The target is the Bet v I/Major latex protein domain-containing protein from Glycine subgen. Soja.

Target sequence: MVLKGKMVTELGIRSPAVKFFNVFAKQLHNLQDIVDKVYDGKLHEGDWHDTGSVKSWNLTTGKVRTFKESIEAIDEQSKSISFKIFDGENSKDYKMYKVHLQVIDIEEEGGVVTIWTIEYEKLNEDVAPPYHYLDIITATTKETDAHVLKAEQ

Starting binder sequence: MKKYEYTDYDPDDEPGVKIYFEDTPLSDEELDSAVEYFEDNKIPYIFKNEDGKPYIWIPFEAFNI

Every structure and every statement about binding here comes from computational prediction, and none from measurement.

The first trial made F38S in the binder's first helix, where Phe38 rested against the target's Leu134. The mutation was expected to weaken the complex, and the starting design remained the parent. The variant could not be placed on the target with confidence. Serine is small and polar, so it probably left the hydrophobic Leu134 poorly covered.

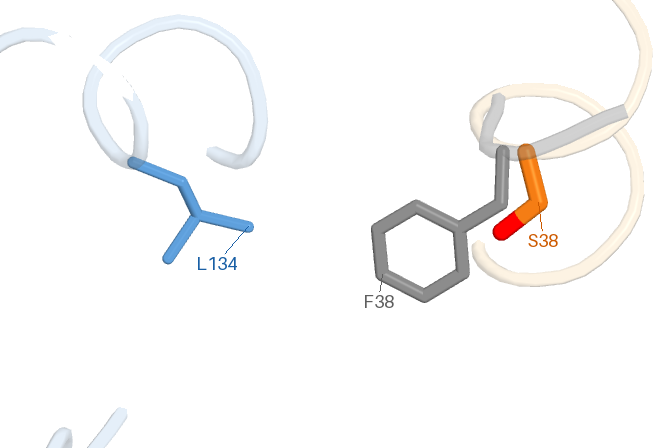
F38S beside the target's Leu134, with the old side chain gray, the new one orange and target residues blue. Dashes in these pictures mark polar contacts in a single prediction; some don't hold up in repeat predictions, and the text doesn't count them.

Trial 2 made S27T at a loop position with no lasting target contact. Under this mutation the modelled interface was about as strong as before, and the parent was kept. Thr27 also stayed clear of the target, which probably explains the tolerance.

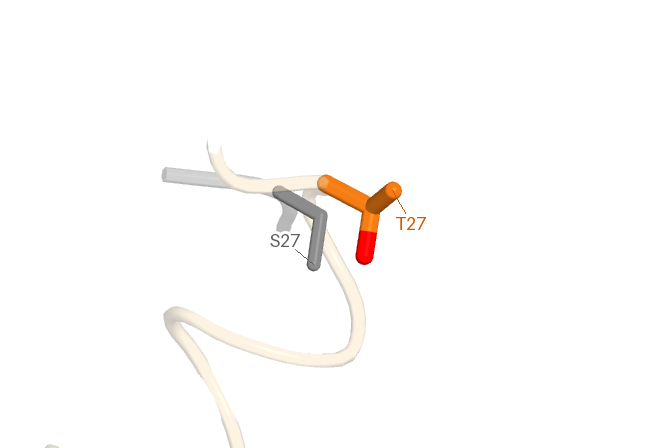
S27T, with no target residue near enough to draw.

Trial 3 made Y20V in the binder's first strand. Tyr20 paired its backbone with the target's Val8, lay against Val8 and Glu10, and hydrogen-bonded to Glu10. The binder bearing Y20V was predicted to engage the target less tightly than the parent and was dropped. No reliable pose emerged. Valine suits a strand, so the likely loss was the ring's coverage and its hydroxyl.

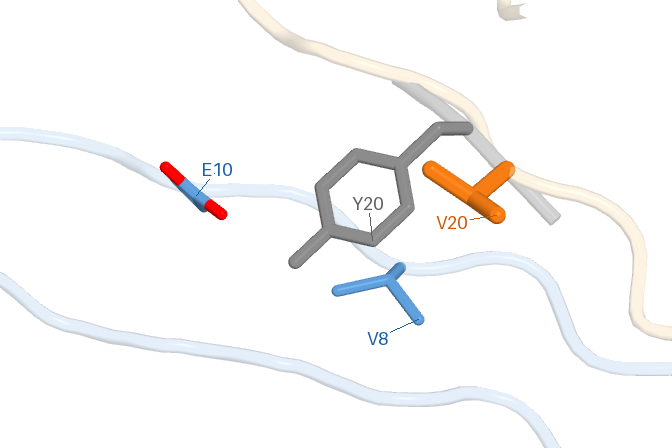
Y20V with the target's Val8 and Glu10.

Trial 4 made F21S at the next strand position, where Phe21 touched the target's Met7, Pro129 and Tyr131. On this prediction, binding would be about the same, and the parent stayed. Ser21 only grazed the target's Lys6. The contacts did not explain why so much packing could be spared.

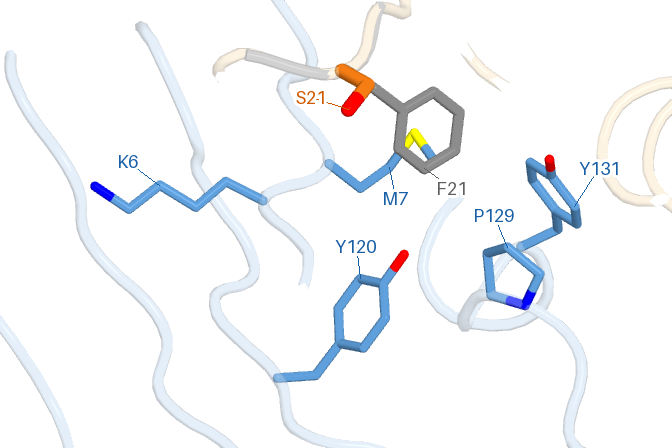
F21S among the target's Lys6, Met7, Tyr120, Pro129 and Tyr131.

Trial 5 combined the loop mutations L26F, F60E and E61D. Of the old residues, only Phe60 had a steady contact, with the target's Leu11. Predicted binding improved, and this variant became the parent. Glu60 lay against the target's Lys142, a plausible match of charges, while Phe26 and Asp61 made no lasting contact. This trial could not assign the gain to any single mutation.

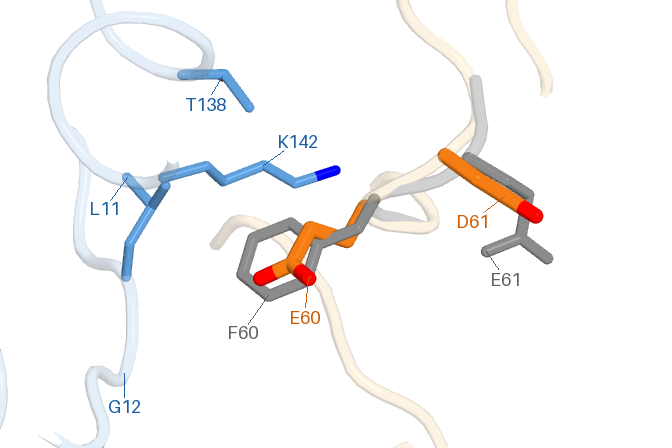
F60E and E61D near the target's Leu11, Gly12, Thr138 and Lys142.

Trial 6 made E22Y just beyond the first strand, where Glu22 leaned on the target's Lys6 and shared a backbone hydrogen bond with it. The mutation was expected to weaken the complex and was not kept. Tyr22 preserved both contacts, although the binder's Phe21 lost the target's Pro129. Removing a negative charge beside a lysine was the likely cost.

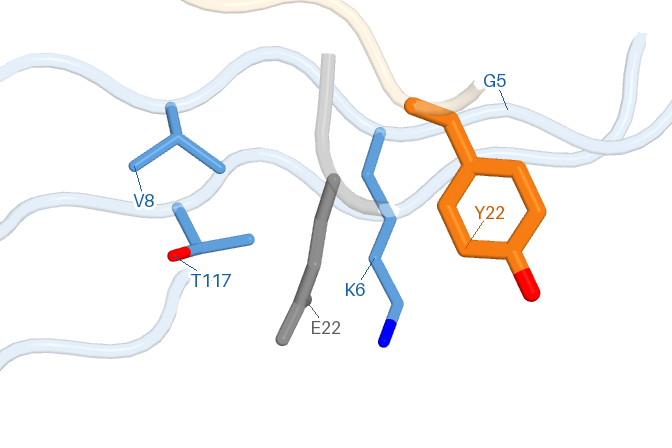
E22Y with the target's Gly5, Lys6, Val8 and Thr117.

Trial 7 made Y20D, replacing the tyrosine that spanned the target's Val8 and Glu10. The modelled interface became far weaker, with no dependable pose, and the parent stood. Like valine, aspartate lacks the ring. It also favors strands less and would put a negative charge beside Glu10, which may explain the larger penalty.

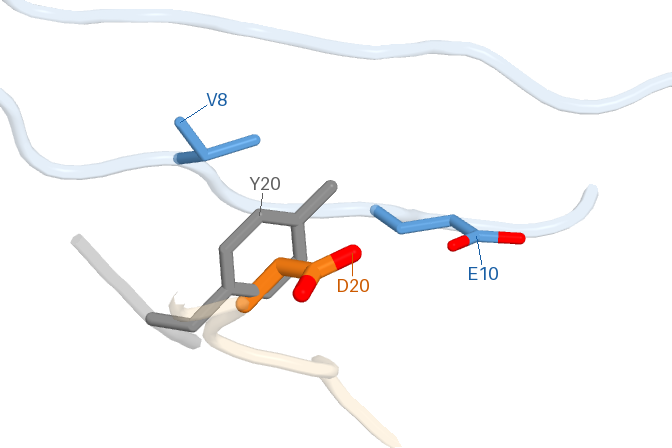
Y20D with the target's Val8 and Glu10.

Trial 8 made T24R in the loop after the first strand, where Thr24 had no steady contact. This binder was predicted to engage the target far more tightly and became the parent. Arg24 reached the target's Val2 and hydrogen-bonded to the backbone of Lys4. The binder's Phe21 left Tyr131 and gained the target's Gly5, Lys6 and Tyr120. The long side chain probably anchored this end of the strand pairing.

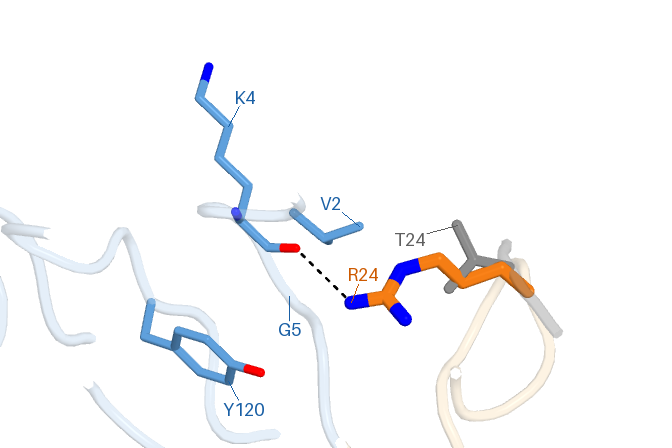
T24R with the target's Val2, Lys4, Gly5 and Tyr120.

Trial 9 made F26L, restoring the original leucine where Phe26 now rested on the target's Tyr131. On this prediction, binding would be weaker, so phenylalanine stayed. Leu26 scarcely reached Tyr131, the binder's Ile19 lost Met7, and its Phe21 moved from Gly5 and Lys6 back to Tyr131. In this parent, the larger ring apparently helped seat the neighboring strand.

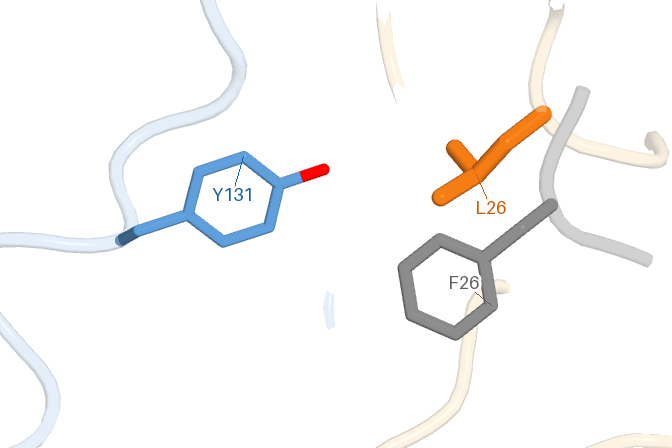
F26L beside the target's Tyr131.

Trial 10 combined K18E, E60Y and F63Y. Lys18 paired its backbone with the target's Glu10 and lay against it, Glu60 touched Lys142, and Phe63 covered Leu134, Asp135 and Thr138 on the target's helix. Predicted binding deteriorated, and the set was discarded. Tyr63 kept the same partners, and Tyr60 touched Leu11 and Lys142, with a backbone hydrogen bond to the latter. Glu18 kept the pairing but placed its charge near Glu10. That repulsion was a plausible cause, though it was not tested alone.

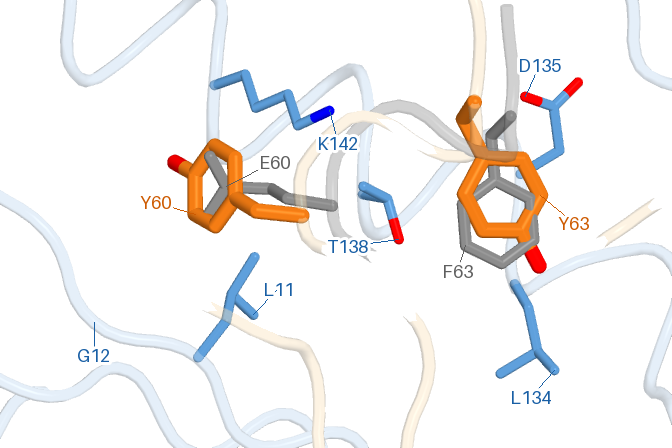
F63Y and E60Y with the target's Leu11, Gly12, Leu134, Asp135, Thr138 and Lys142.

Trial 11 combined E22A, E30P and F38Y. In this parent Glu22 formed a salt bridge with the target's Lys6, Glu30 touched Pro129 and hydrogen-bonded through its backbone to Tyr131, and Phe38 met Leu134. The set was expected to weaken the complex greatly and was dropped. No trustworthy pose remained. A lost charge pair, a proline in the helix and a hydroxyl beside Leu134 could each have contributed.

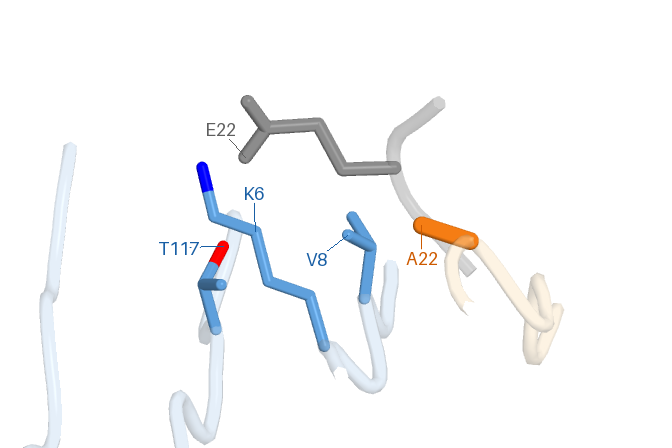
E22A with the target's Lys6, Val8 and Thr117.

Trial 12 combined I19V, R24T and S33E. Ile19 sat against the target's Met7 and Leu134, Arg24 held Val2 and Lys4, and Ser33 brushed Ala128, Pro129 and Tyr131. Under these mutations the modelled interface became far weaker, and the parent was retained. Val19 kept both partners and Glu33 settled against Ala128, but Thr24 made no steady contact. Given trial 8, losing the arginine probably accounted for much of the decline.

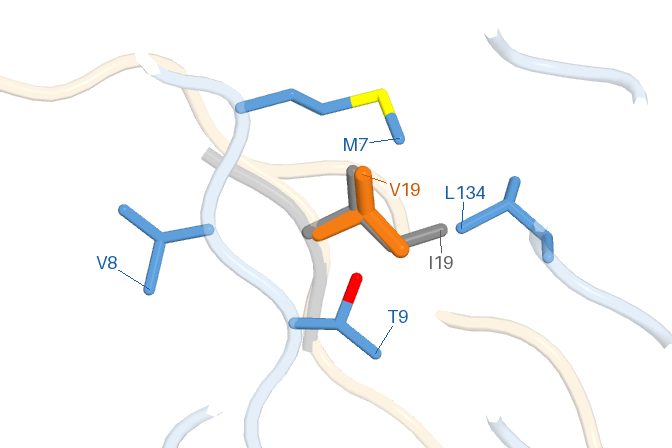
I19V with the target's Met7, Val8, Thr9 and Leu134.

Trial 13 made L31W in the first helix, where Leu31 only skimmed the target's Tyr131. The binder bearing L31W was predicted to engage the target less tightly and was set aside. Trp31 found no steady partner on the target, and the binder's Phe26 lost Tyr131. The bulky indole may have disturbed the packing that positioned Phe26.

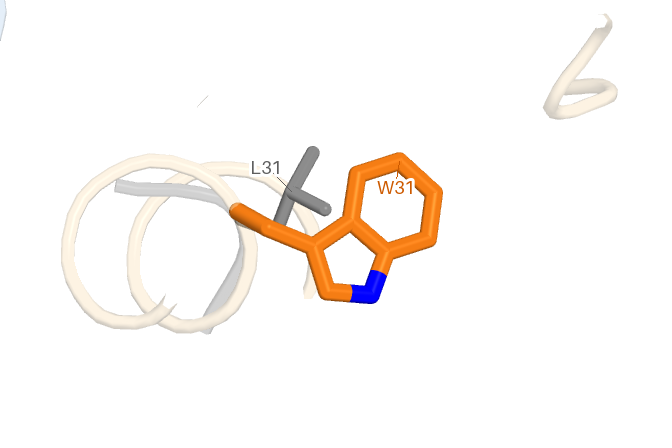
L31W, with no target residue near enough to draw.

Trial 14 made R24S, replacing the arginine that reached the target's Val2 and the Lys4 backbone. On this prediction, binding would be weaker, so Arg24 stayed. Ser24 made no lasting contact, and the binder's Phe21 lost the target's Gly5. Serine and threonine can both donate hydrogen bonds, but both appeared too short to do so here.

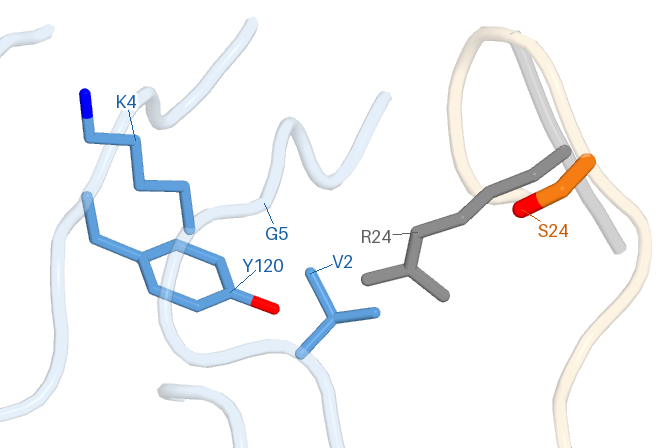
R24S with the target's Val2, Lys4, Gly5 and Tyr120.

Trial 15 made F21M, where Phe21 by then touched the target's Gly5, Lys6, Met7, Tyr120 and Pro129. Predicted binding improved, and the variant became the parent. Met21 retained Lys6, Met7 and Pro129, while the binder's Phe26 gained Met7. A flexible side chain may have made room for Phe26 while still supplying hydrophobic packing. The earlier tolerance of serine also suggested that a ring was unnecessary here.

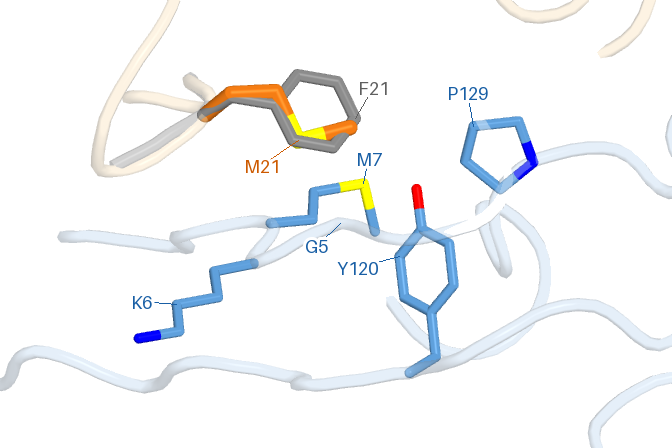
F21M among the target's Gly5, Lys6, Met7, Tyr120 and Pro129.

Trial 16 combined D8P, S33A and K48R. Asp8 in a loop and Lys48 in the second strand had no steady target contact, and Ser33 lightly touched the target's Ala128, Pro129 and Tyr131. The set was expected to leave the complex essentially unchanged and was not adopted. Pro8 and Arg48 stayed off the target, and Ala33 grazed Ala128 and Tyr131. These positions were probably too peripheral for the changes to matter.

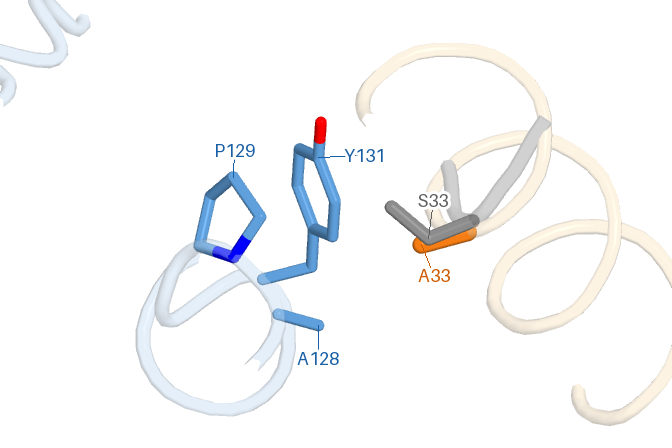
S33A near the target's Ala128, Pro129 and Tyr131.

Trial 17 made E30Y, where Glu30 lay against the target's Pro129 and bonded through its backbone to Tyr131. The modelled interface became far weaker, and the parent was kept. Tyr30 preserved those contacts and added packing against Tyr131, but the binder's Phe26 lost both Met7 and Tyr131, and its Val17 lost Leu11. The new ring probably competed with Phe26 for space, so a local gain cost contacts elsewhere.

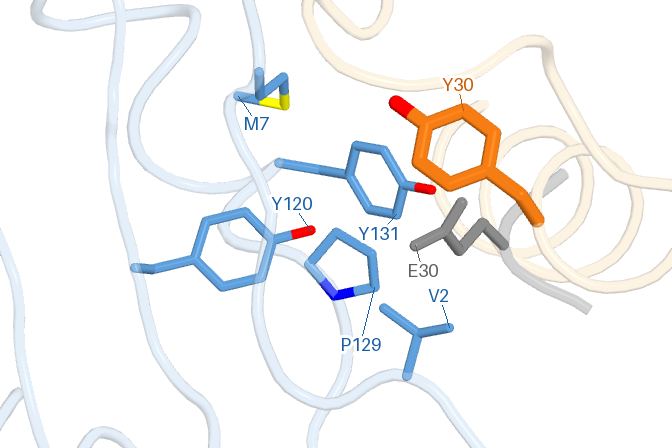
E30Y with the target's Val2, Met7, Tyr120, Pro129 and Tyr131.

Trial 18 made S27T on the current parent, where Ser27 still had no steady contact. This binder was predicted to engage the target about as tightly as the parent, which was retained. Thr27 just brushed the target's Val2, apparently too lightly to matter.

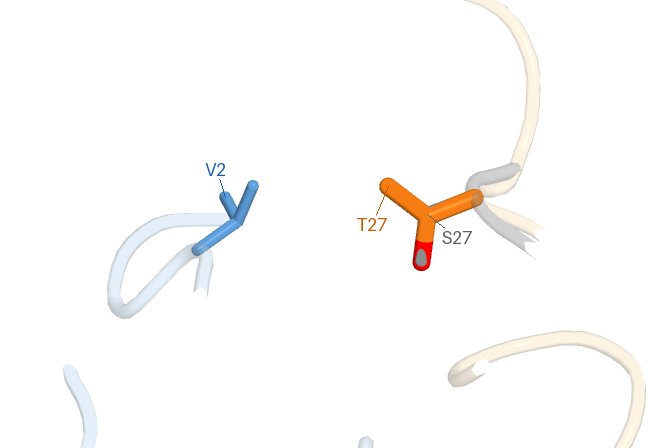
S27T near the target's Val2.

The best design was the one from trial 15, carrying F21M, T24R, L26F, F60E and E61D. Its modelled interface was confident, and it was predicted to bind far better than the starting design.

Final binder sequence: MKKYEYTDYDPDDEPGVKIYMEDRPFSDEELDSAVEYFEDNKIPYIFKNEDGKPYIWIPEDAFNI

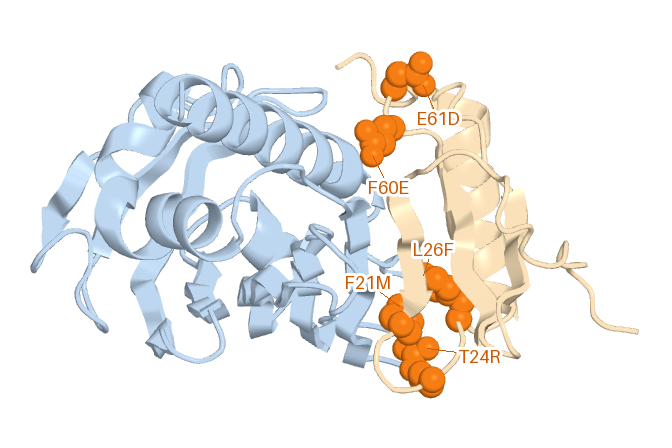
The final complex, with the target pale blue, the binder pale orange and side chains that differ from the start as orange spheres.

The predictions favored a binder that paired a strand with the target's Lys6, Val8 and Glu10, through the backbones of Glu22, Tyr20 and Lys18. That strand did best with tyrosine at position 20 and an acidic residue at 22, facing Lys6. Just beyond it, the long arginine at 24, reaching the Lys4 backbone, gave the largest predicted gain from a single mutation.

They also favored hydrophobic coverage of the target's Met7, Pro129, Tyr131 and Leu134. Flexible methionine at 21 and aromatic phenylalanine at 26 and 38 suited this surface. The binder's Val17, Ile19, Glu30, Ala34, Tyr37 and Phe63 completed the packing, though their individual contributions were not established. The predictions argued against short side chains at 20, 24 and 38, bulky rings at 30 and 31, and probably negative charge facing Glu10. Added contacts were a poor bargain when they displaced Phe26.